# Sequence changes in a minibinder against a DUF1436 protein

The target is a DUF1436 domain-containing protein from Pseudomonadota.

Target sequence: MKKPSATATVDFNGDFYRIITMSQGMMSYAEPSVEPSYLDPQVDDDLLGRALREALAKSRQVSVEDFQKIFQSGVVQKLGKEREALAMEKYGYKTRRAMLKKMDTCSVSVVDNQIEIQPTHQKSLDGWTVTTDEGPFPLYVPGTATDVELGAALREGFKRCTSAIR

Starting binder: MKEEILKGIKEIYKEMAADGEIINFDKYSLGGRPLPEDLVERARRYARERFPEENLSDEGIVRLIAGVALIVAYEDDPEMMEIVERFLS

Co-folded model of the target and the binder:
């Protein structure tokens, strides 16, 4: 399978969409230099698709050496914890469970000018897994799709997500 | 880092990841969310009970789990595992 040229992770829990730019080293990682985007659930498909395309555009490919520096710094994990706390404060959650219980996640990747939207299965409160033969199955959208088409595809991806805890 | 600590944390990781890729730790991803709380707590308890002299901080536990995720990503690729082992040593 060909390596993606760009990736992003999108979360949705009924209170917000969150779009996180992912970059690629020896493994993909949340890009520290790009802040997550937060969007209202009622955002139209055009704005949702545009935000996703903008996040994908900031995805980087880094050398093994640069990845090692990022990995060994611990910055990705530290920012993940800080950003979780910020989201809880911003949206008024008193517990992680309140924020995460209804949260779905889609992984988005670009290969050969095709966008793959991979829905996931929430296996535990804060753990999501990718597909078995039984689903959830990905969607594919051409890279030339409009922002409206991309936003609509992302919403369809979220409809495919499943959960063991809801 | 001691091979025995990583081995034990790897077993905890695989048990909790259970048969599949997890977006936070999936095979080729270091996700944008904190590690699952149960994973961190089980790894911390294991390290504290079996290797108390190591005196690992919470950040140290998180780094060990991230190292395990990298090992799991490449364990079936011997060429890449040589790079991973030097990387983590």
């Amino acid at each position: 399978m060909k390596k993606p040229s760009a990736t992003a992770t999108v979360d949705f829990n009924g209170d917000f969409y969150r779009i996180i730019t992912m970059s690629q080293g020896m493994m993909s990682y949340a890009e520290p230099s790009v802040e997550p985007s937060y969007l209202d659930p009622q955002v139209d498909d055009d704005l949702l698709g545009r935000a996703l395309r903008e996040a994908l555009a900031k995805s980087r490919q880094v050398s093994v050496e640069d990845f090692q520096k990022i990995f060994q710094s611990g910055v990705v994990q530290k920012l993940g914890k800080e950003r979780e706390a910020l989201a809880m404060e911003k949206y008024g959650y008193k517990t992680r469970r309140a924020m995460l219980k209804k949260m779905d996640t889609c992984s988005v990747s670009v290969v050969d000018n095709q966008i793959e939207i991979q829905p996931t299965h929430q296996k535990s409160l804060d753990g999501w897994t990718v597909t078995t033969d039984e689903g959830p199955f990905p969607l594919y959208v051409p890279g030339t799709a409009t922002d409206v088409e991309l936003g609509a595809a992302l919403r369809e991806g979220f409809k495919r997500c499943t959960s063991a805890i809801r | 880092m001691k091979e025995e600590i990583l081995k034990g944390i790897k077993e905890i990781y695989k048990e909790m990841a259970a048969d599949g890729e997890i977006i936070n730790f999936d095979k080729y991803s270091l996700g944008g969310r904190p590690l699952p709380e149960d994973l961190v707590e089980r790894a911390r308890r294991y390290a504290r009970e079996r290797f108390p002299e190591e005196n690992l901080s919470d950040e140290g536990i998180v780094r060990l789990i991230a190292g395990v995720a990298l090992i799991v990503a490449y364990e079936d690729d011997p060429e890449m595992m040589e790079i991973v082992e030097r990387f983590l040593s």

All structures and outcomes here are computed predictions, not measurements.

## Step 1: Ile23Val/Ser29Met/Leu30Tyr/Arg63His

Q: Binder Ile23 touches target Trp128, Ser29 makes only glancing contact, Leu30 rests against target Met27, Tyr29 and Val76, and Arg63 hydrogen-bonds to the target backbone at Gln72 and Ser73. Is binding impaired by these changes?

A: No, predicted binding is preserved, and the starting design remains the current lead. His63 trades the hydrogen bonds for contact with target Phe71, while Tyr30 bonds to target Ala30 and Gln77. Gains and losses may cancel.

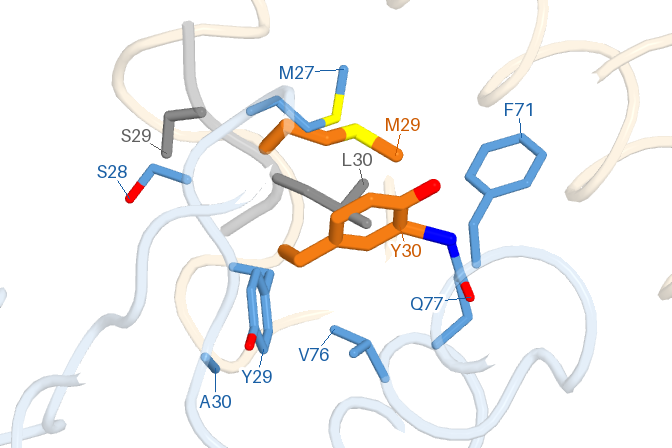
Leu30Tyr/Ser29Met, with old side chains gray, new ones orange, and target residues including Met27, Val76 and Gln77 blue. Each close-up shows one of several predicted models, with close polar atoms joined by dashes; the description keeps to bonds found in a majority of the models.

## Step 2: Ile23Leu/Tyr28Leu

Q: In the binder's loop, Ile23 leans on target Trp128 and Tyr28 has no steady partner. Tell me if two leucines compromise binding.

A: No, predicted binding is intact, and the current lead stays. Leu23 meets target Thr129 and Leu28 grazes target Ser28. Neither original side chain seems essential in this pose.

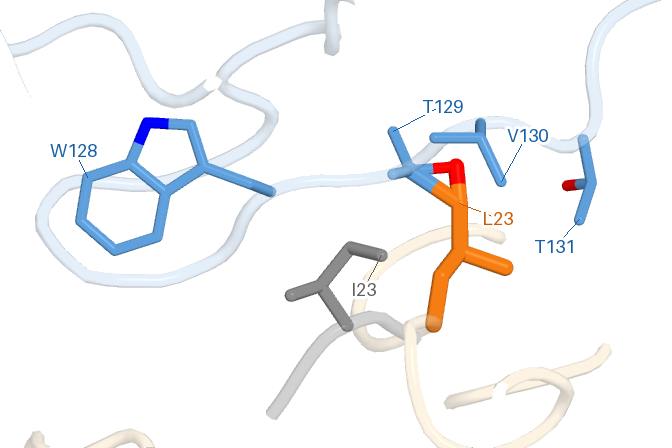
Ile23Leu near target Trp128 and Thr129, with the old binder overlaid on the new pose.

## Step 3: Gly31Lys/Arg33Leu/Pro34Ser/Arg63Thr

Q: Binder Gly31 brushes target Ala30 and Val76, Arg33 forms a salt bridge with target Asp11, Pro34 contacts target Gly80 and Glu84, and Arg63 bonds to the target backbone. Should this combination be avoided?

A: Yes, predicted binding drops sharply. The binder cannot be placed reliably, so no new contacts explain the result. Removing several polar anchors together is a plausible cause.

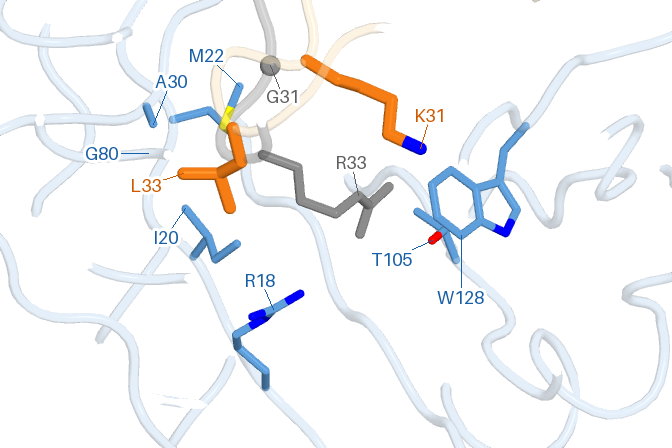
Arg33Leu/Gly31Lys with target Arg18, Ala30, Thr105 and Trp128.

## Step 4: Phe87Ile

Q: Phe87, in the binder's fourth helix, lies against target Met26, Phe67 and Gln68. Could you assess whether isoleucine makes a better or a worse binder?

A: A better binder, by prediction, and this becomes the current lead. Ile87 exchanges target Phe67 for Phe71 and keeps its other contacts, while binder Glu21 reaches target Lys123. A smaller, branched hydrophobic side chain probably fits this patch better.

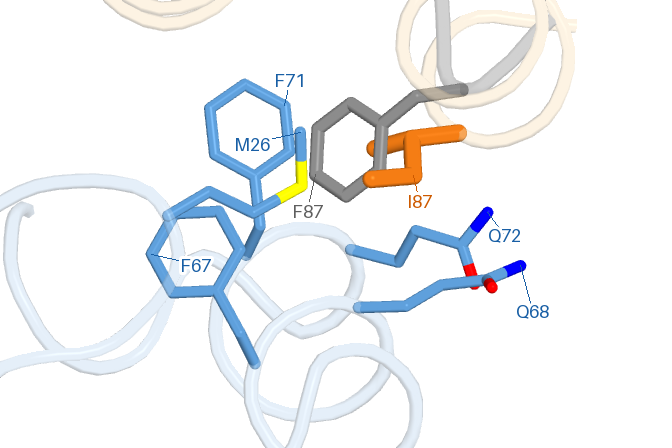
Phe87Ile among target Met26, Phe67, Gln68 and Phe71.

## Step 5: Ser29Arg/Leu30Gln/Gly31Ala/Arg33His

Q: Binder Ser29 and Gly31 make little contact, and Leu30 sits among target Met27, Tyr29, Phe67 and Val76. Binder Arg33 pairs with target Asp11 but lies near the target's positive Arg18. Is binding impaired by replacing all four?

A: Not at all; predicted binding is enhanced, making this the current lead. The pose shifts, Arg29 forms a salt bridge with target Glu116, and His33 hydrogen-bonds to target Asp11. Binder Lys27 now pairs backbone to backbone with target Ser28. New bonds and reduced charge repulsion may both help, though no change is isolated.

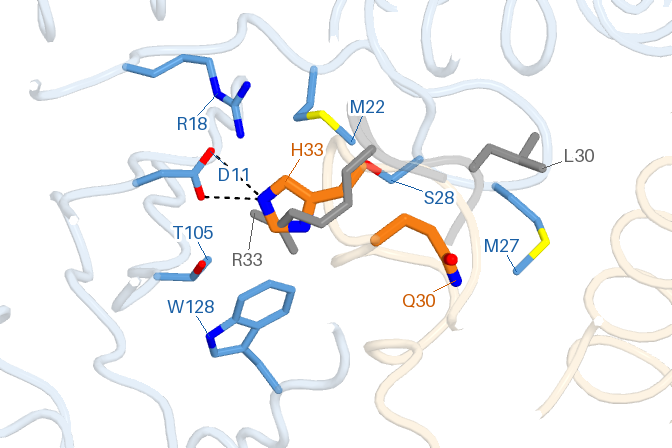
Leu30Gln/Arg33His near target Asp11, Arg18 and Ser28, with the old binder overlaid on the new pose.

## Step 6: Lys27Pro/Gly32Glu/Met80Ala/Ile83Phe

Q: Binder Lys27 bonds to target Gln24 and Ser28, and Gly32 skims the target's sheet. Binder Ile83 and, faintly, Met80 touch target Met26. Tell me if these changes compromise binding.

A: Yes, predicted binding is severely compromised. Pro27 keeps the bond to target Ser28 but loses the other, Glu32 presses against target Met22 and Ala30, and Phe83 reaches target Val64. A charge on a nonpolar surface or a stiffened loop could be responsible.

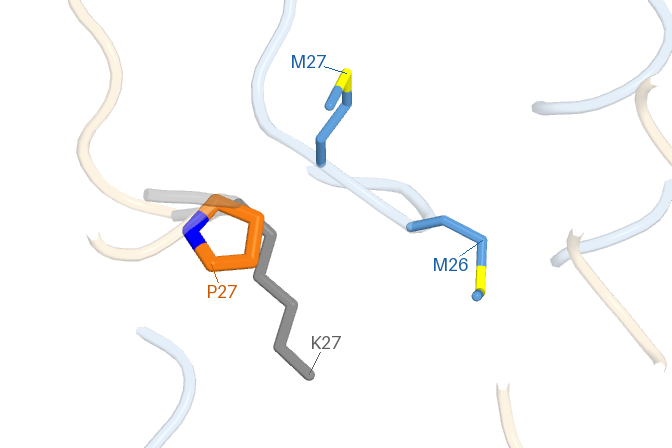
Lys27Pro beside target Met26 and Met27.

## Step 7: Ile23Val/Arg29His/Gln30Arg/Glu37Asn

Q: Binder Ile23 contacts target Gly127 and Trp128, and Gln30 bonds to target Thr9. Binder Arg29 and Glu37 form salt bridges with target Glu116 and Arg96, respectively. Should these replacements be avoided?

A: Yes, predicted binding falls steeply. The pose shifts, His29 settles on target Ser28, and Asn37 keeps only a backbone bond to target Asp126. Losing both salt bridges and binder Lys27's backbone bonds likely contributes.

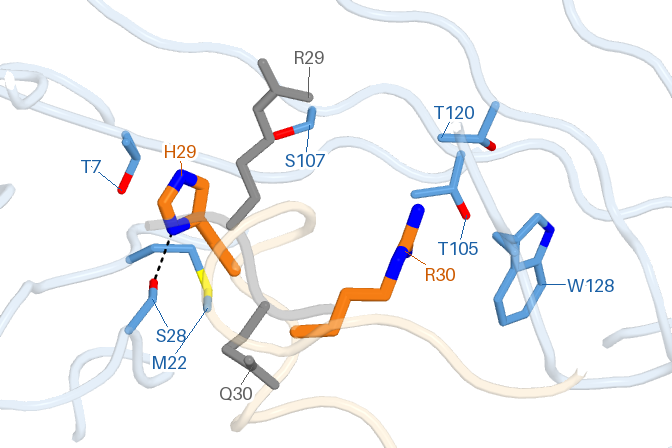
Arg29His/Gln30Arg with target Met22, Ser28, Thr105 and Trp128.

## Step 8: Phe25Ile/Ala31Lys/Glu37Ile/Val62Phe

Q: Binder Phe25 covers target Thr120 and Val130, Ala31 grazes target Thr9 and Met22, Glu37 pairs with target Arg96, and Val62 meets target Gln77. Do these changes make a better or a worse binder?

A: A much worse one, by prediction. In a different pose, Ile25 has no steady partner and Ile37 cannot form a salt bridge. Phe62 adds contact with target Phe71, apparently too little to compensate.

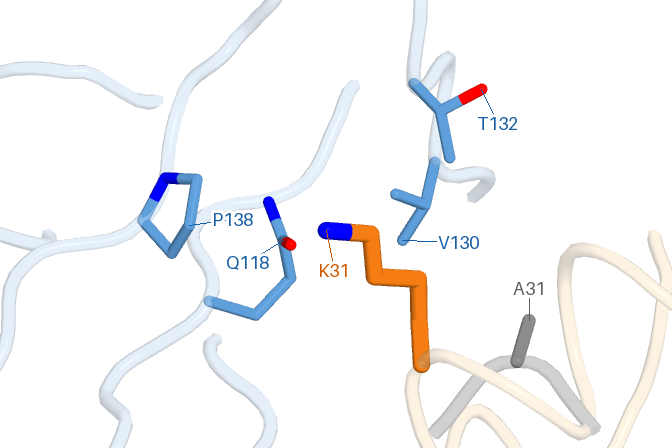
Ala31Lys near target Gln118 and Val130, with the old binder overlaid on the new pose.

## Step 9: Ile23Leu

Q: Binder Ile23 rests on target Gly127 and Trp128. Is binding impaired by leucine alone?

A: No, it is predicted to be preserved, and the current lead stays. Leu23 only brushes target Trp128 and Val130, suggesting that close packing here matters little.

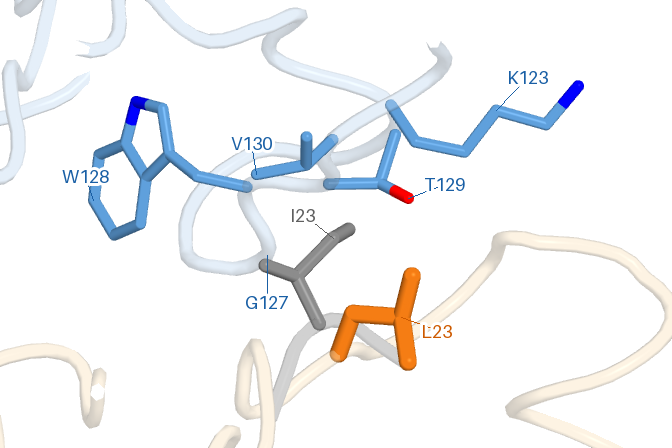
Ile23Leu beside target Gly127, Trp128 and Val130.

## Step 10: Glu21Gln/Ile23Ala

Q: Binder Glu21 lightly touches target Lys123 and Ser124, while Ile23 meets target Gly127 and Trp128. Tell me if this pair of changes compromises binding.

A: It doesn't; it strengthens predicted binding and becomes the current lead. Gln21 makes a backbone hydrogen bond with target Ser124. Binder Asn24 gains bonds to target Thr129 and Val130, and binder Tyr28 to target Gln24. The small Ala23 may let the loop settle, but its effect cannot be separated from Gln21's.

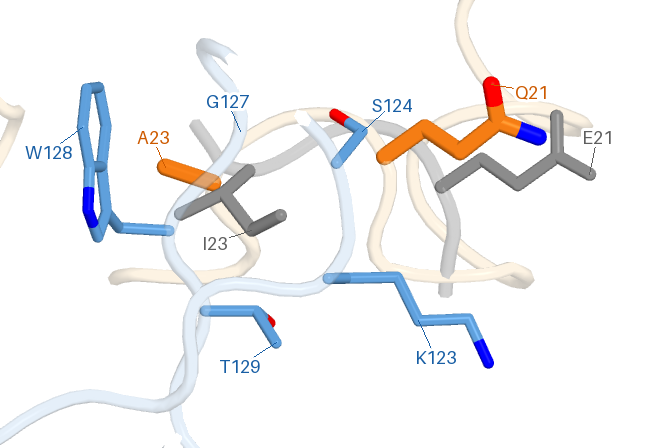
Ile23Ala/Glu21Gln with target Lys123, Ser124 and Trp128.

## Step 11: Asp26Ala/Gln30Phe/His33Ser/Gly67Glu

Q: Binder Asp26 and Gly67 graze target Met1 and Phe71, respectively. Binder Gln30 bonds to target Ser28, and His33 to target Asp11 amid the target's Thr9, Thr105 and Trp128. Should this set be avoided?

A: Yes, predicted binding drops heavily. Ser33 has no steady contact, Phe30 retains only target Met27, and Glu67 puts a charge against target Phe71. Vacating the histidine's site is one likely cost.

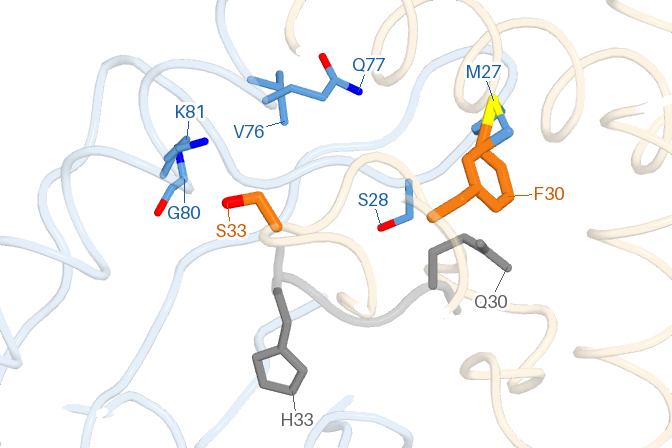
Gln30Phe/His33Ser near target Met27, Ser28 and Gln77, with the old binder overlaid on the new pose.

## Step 12: Asp26Val/His33Gln/Pro34Ile/Ile87Phe

Q: Binder Asp26 brushes target Met1, His33 bonds to target Asp11, Pro34 meets target Gly80 and Glu84, and Ile87 contacts target Gln68 and Phe71. Would you judge the changed binder better or worse?

A: Far worse, according to the prediction. The pose shifts, and Val26, Gln33 and Ile34 all lack steady partners. Phe87 keeps its packing but loses a backbone bond to target Gln72. The disengaged loop probably compounds the reversal of step 4.

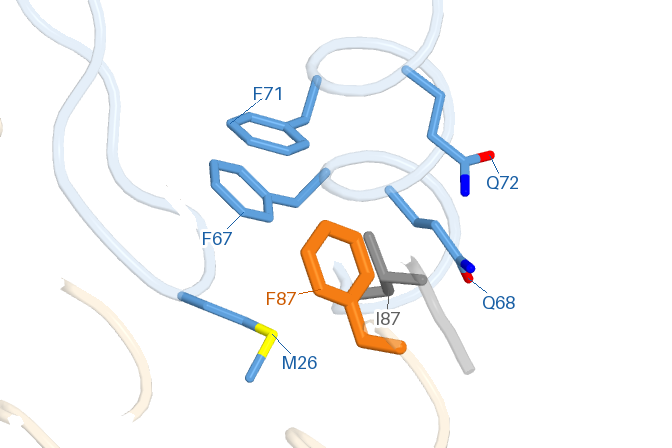
Ile87Phe among target Gln68, Phe71 and Gln72.

## Step 13: Lys27Pro/Gly32Ala

Q: Binder Lys27 and Gly32 make backbone hydrogen bonds with target Ser28 and Thr9, respectively. Is binding impaired by these replacements?

A: Yes, predicted binding is impaired. Pro27 and Ala32 still bond to those partners, and Ala32 also presses on target Ile20 and Met22. However, binder Asn24 loses its bonds to target Thr129 and Val130. Restricting the backbone may disturb the loop's fit several residues away.

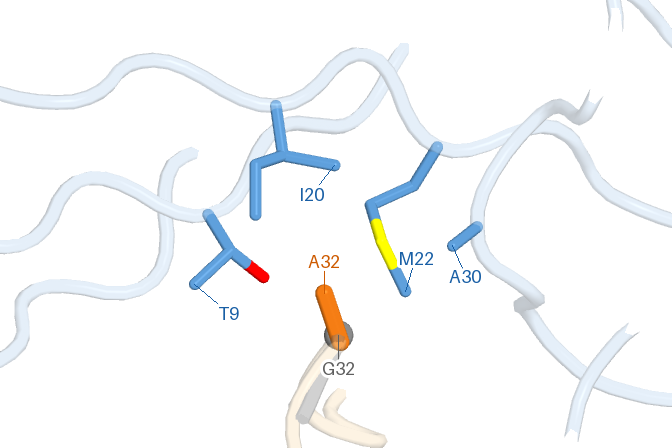
Gly32Ala with target Thr9, Ile20 and Met22.

## Step 14: Ala23Phe/Phe25Asn/Lys27Leu/Leu35Tyr

Q: Binder Ala23 and Leu35 skim target Trp128 and Asp126, respectively. Binder Phe25 lies on target Thr120 and Val130, and Lys27 bonds to target Ser28. Tell me if these changes compromise binding.

A: Yes, modelled binding is compromised. Tyr35 hydrogen-bonds to target Gln77 in a shifted pose, but Phe23, Asn25 and Leu27 make little or no contact. The new bond seemingly cannot replace the loop's lost grip.

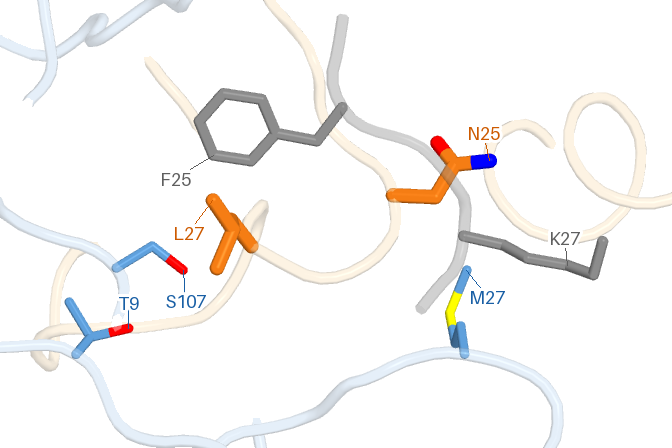
Phe25Asn/Lys27Leu near target Thr9, Met27 and Ser107, with the old binder overlaid on the new pose.

## Step 15: Asn24Val/Tyr28Glu/Ala31Thr/Pro34Arg

Q: Binder Asn24 bonds to target Thr129 and Val130, Tyr28 contacts target Lys3, Pro4 and Gln24, Ala31 grazes the target's sheet, and Pro34 meets target Gly80 and Glu84. Should this combination be avoided?

A: Yes, predicted binding drops greatly. The pose shifts, Val24 loses contact, Glu28 moves to target Met1, and Arg34 approaches target Arg18. Lost hydrogen bonds and like-charge repulsion may both contribute.

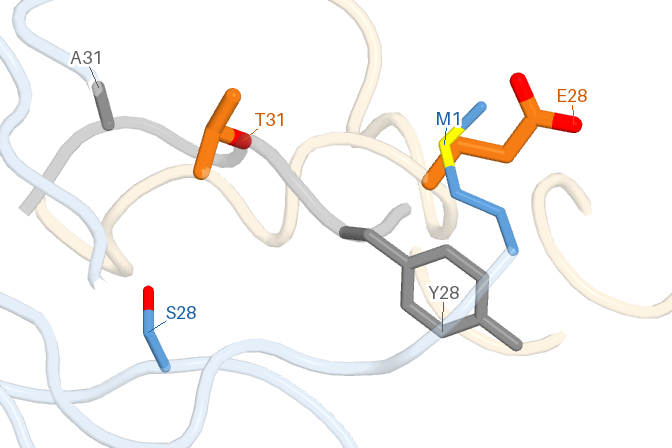
Tyr28Glu/Ala31Thr near target Met1 and Ser28, with the old binder overlaid on the new pose.

## Step 16: Ala23Ile/Arg29Ser/Asn55Asp/Gly67Glu

Q: Binder Arg29 bonds to target Ser109 and Glu116, whereas binder Ala23, Asn55 and Gly67 make little or no contact. Could you assess whether these changes give a better or a worse binder?

A: A worse binder is predicted. Ser29 makes only glancing contacts, Glu67 meets target Phe71, and binder Asn24 loses its hydrogen bonds. The missing salt bridge is a likely factor, since serine is short and uncharged.

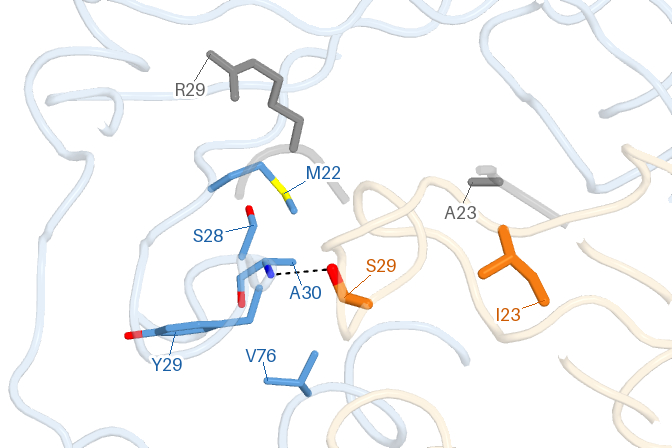
Arg29Ser/Ala23Ile near target Met22, Ser28 and Tyr29, with the old binder overlaid on the new pose.

## Step 17: Tyr28Ala

Q: Binder Tyr28 lies against target Lys3, Pro4 and Gln24. Is binding impaired by trimming it to alanine?

A: Yes, predicted binding is severely impaired. Ala28 merely brushes target Ser28, binder Lys27 loses its backbone pairing, and binder Arg29 loses target Pro4 and Ser109. The ring probably braces its neighbours. Leucine's tolerance in step 2 may reflect the earlier pose, where this position has no steady partner.

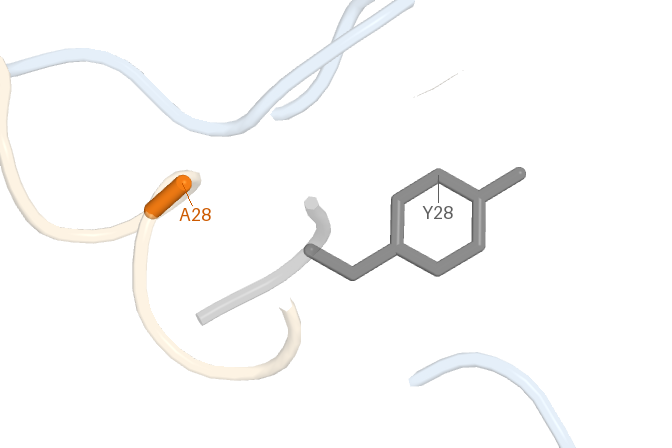
Tyr28Ala, with no target residue close enough to be drawn.

## The final design and what the target wants

The best design comes from step 10 and carries Glu21Gln/Ile23Ala/Ser29Arg/Leu30Gln/Gly31Ala/Arg33His/Phe87Ile. It is predicted to bind far better than the start, with a confidently modelled interface.

Final binder: MKEEILKGIKEIYKEMAADGQIANFDKYRQAGHPLPEDLVERARRYARERFPEENLSDEGIVRLIAGVALIVAYEDDPEMMEIVERILS

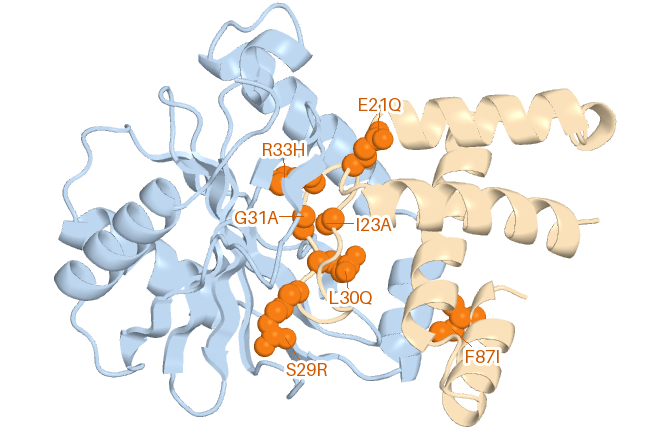
The final complex, with the target pale blue, the binder pale orange and changed side chains as orange spheres.

The predictions favor a closely fitted binder loop, with the most direct evidence for Tyr28's large ring. Grouped changes also support polar Asn24 at target Thr129, aromatic Phe25 at target Val130, positive Arg29 at target Glu116, hydrogen-bonding His33 at target Asp11, compact Pro34 at target Gly80, and negative Glu37 at target Arg96. Binder positions 27, 30 and 32 contribute backbone hydrogen bonds, while position 23 needs no bulk.

Against the target's Met26, Met27 and Phe71 patch, the predictions favor hydrophobic helix residues: binder Ala66, Leu70, Tyr74, Ile83 and Leu88, with isoleucine preferred to phenylalanine at 87.

They disfavor trimming binder Tyr28 to alanine. Less certainly, because these changes come in groups, they also disfavor breaking the salt bridges, pairing proline at 27 with the loss of Gly32, and placing glutamate at 67 against target Phe71.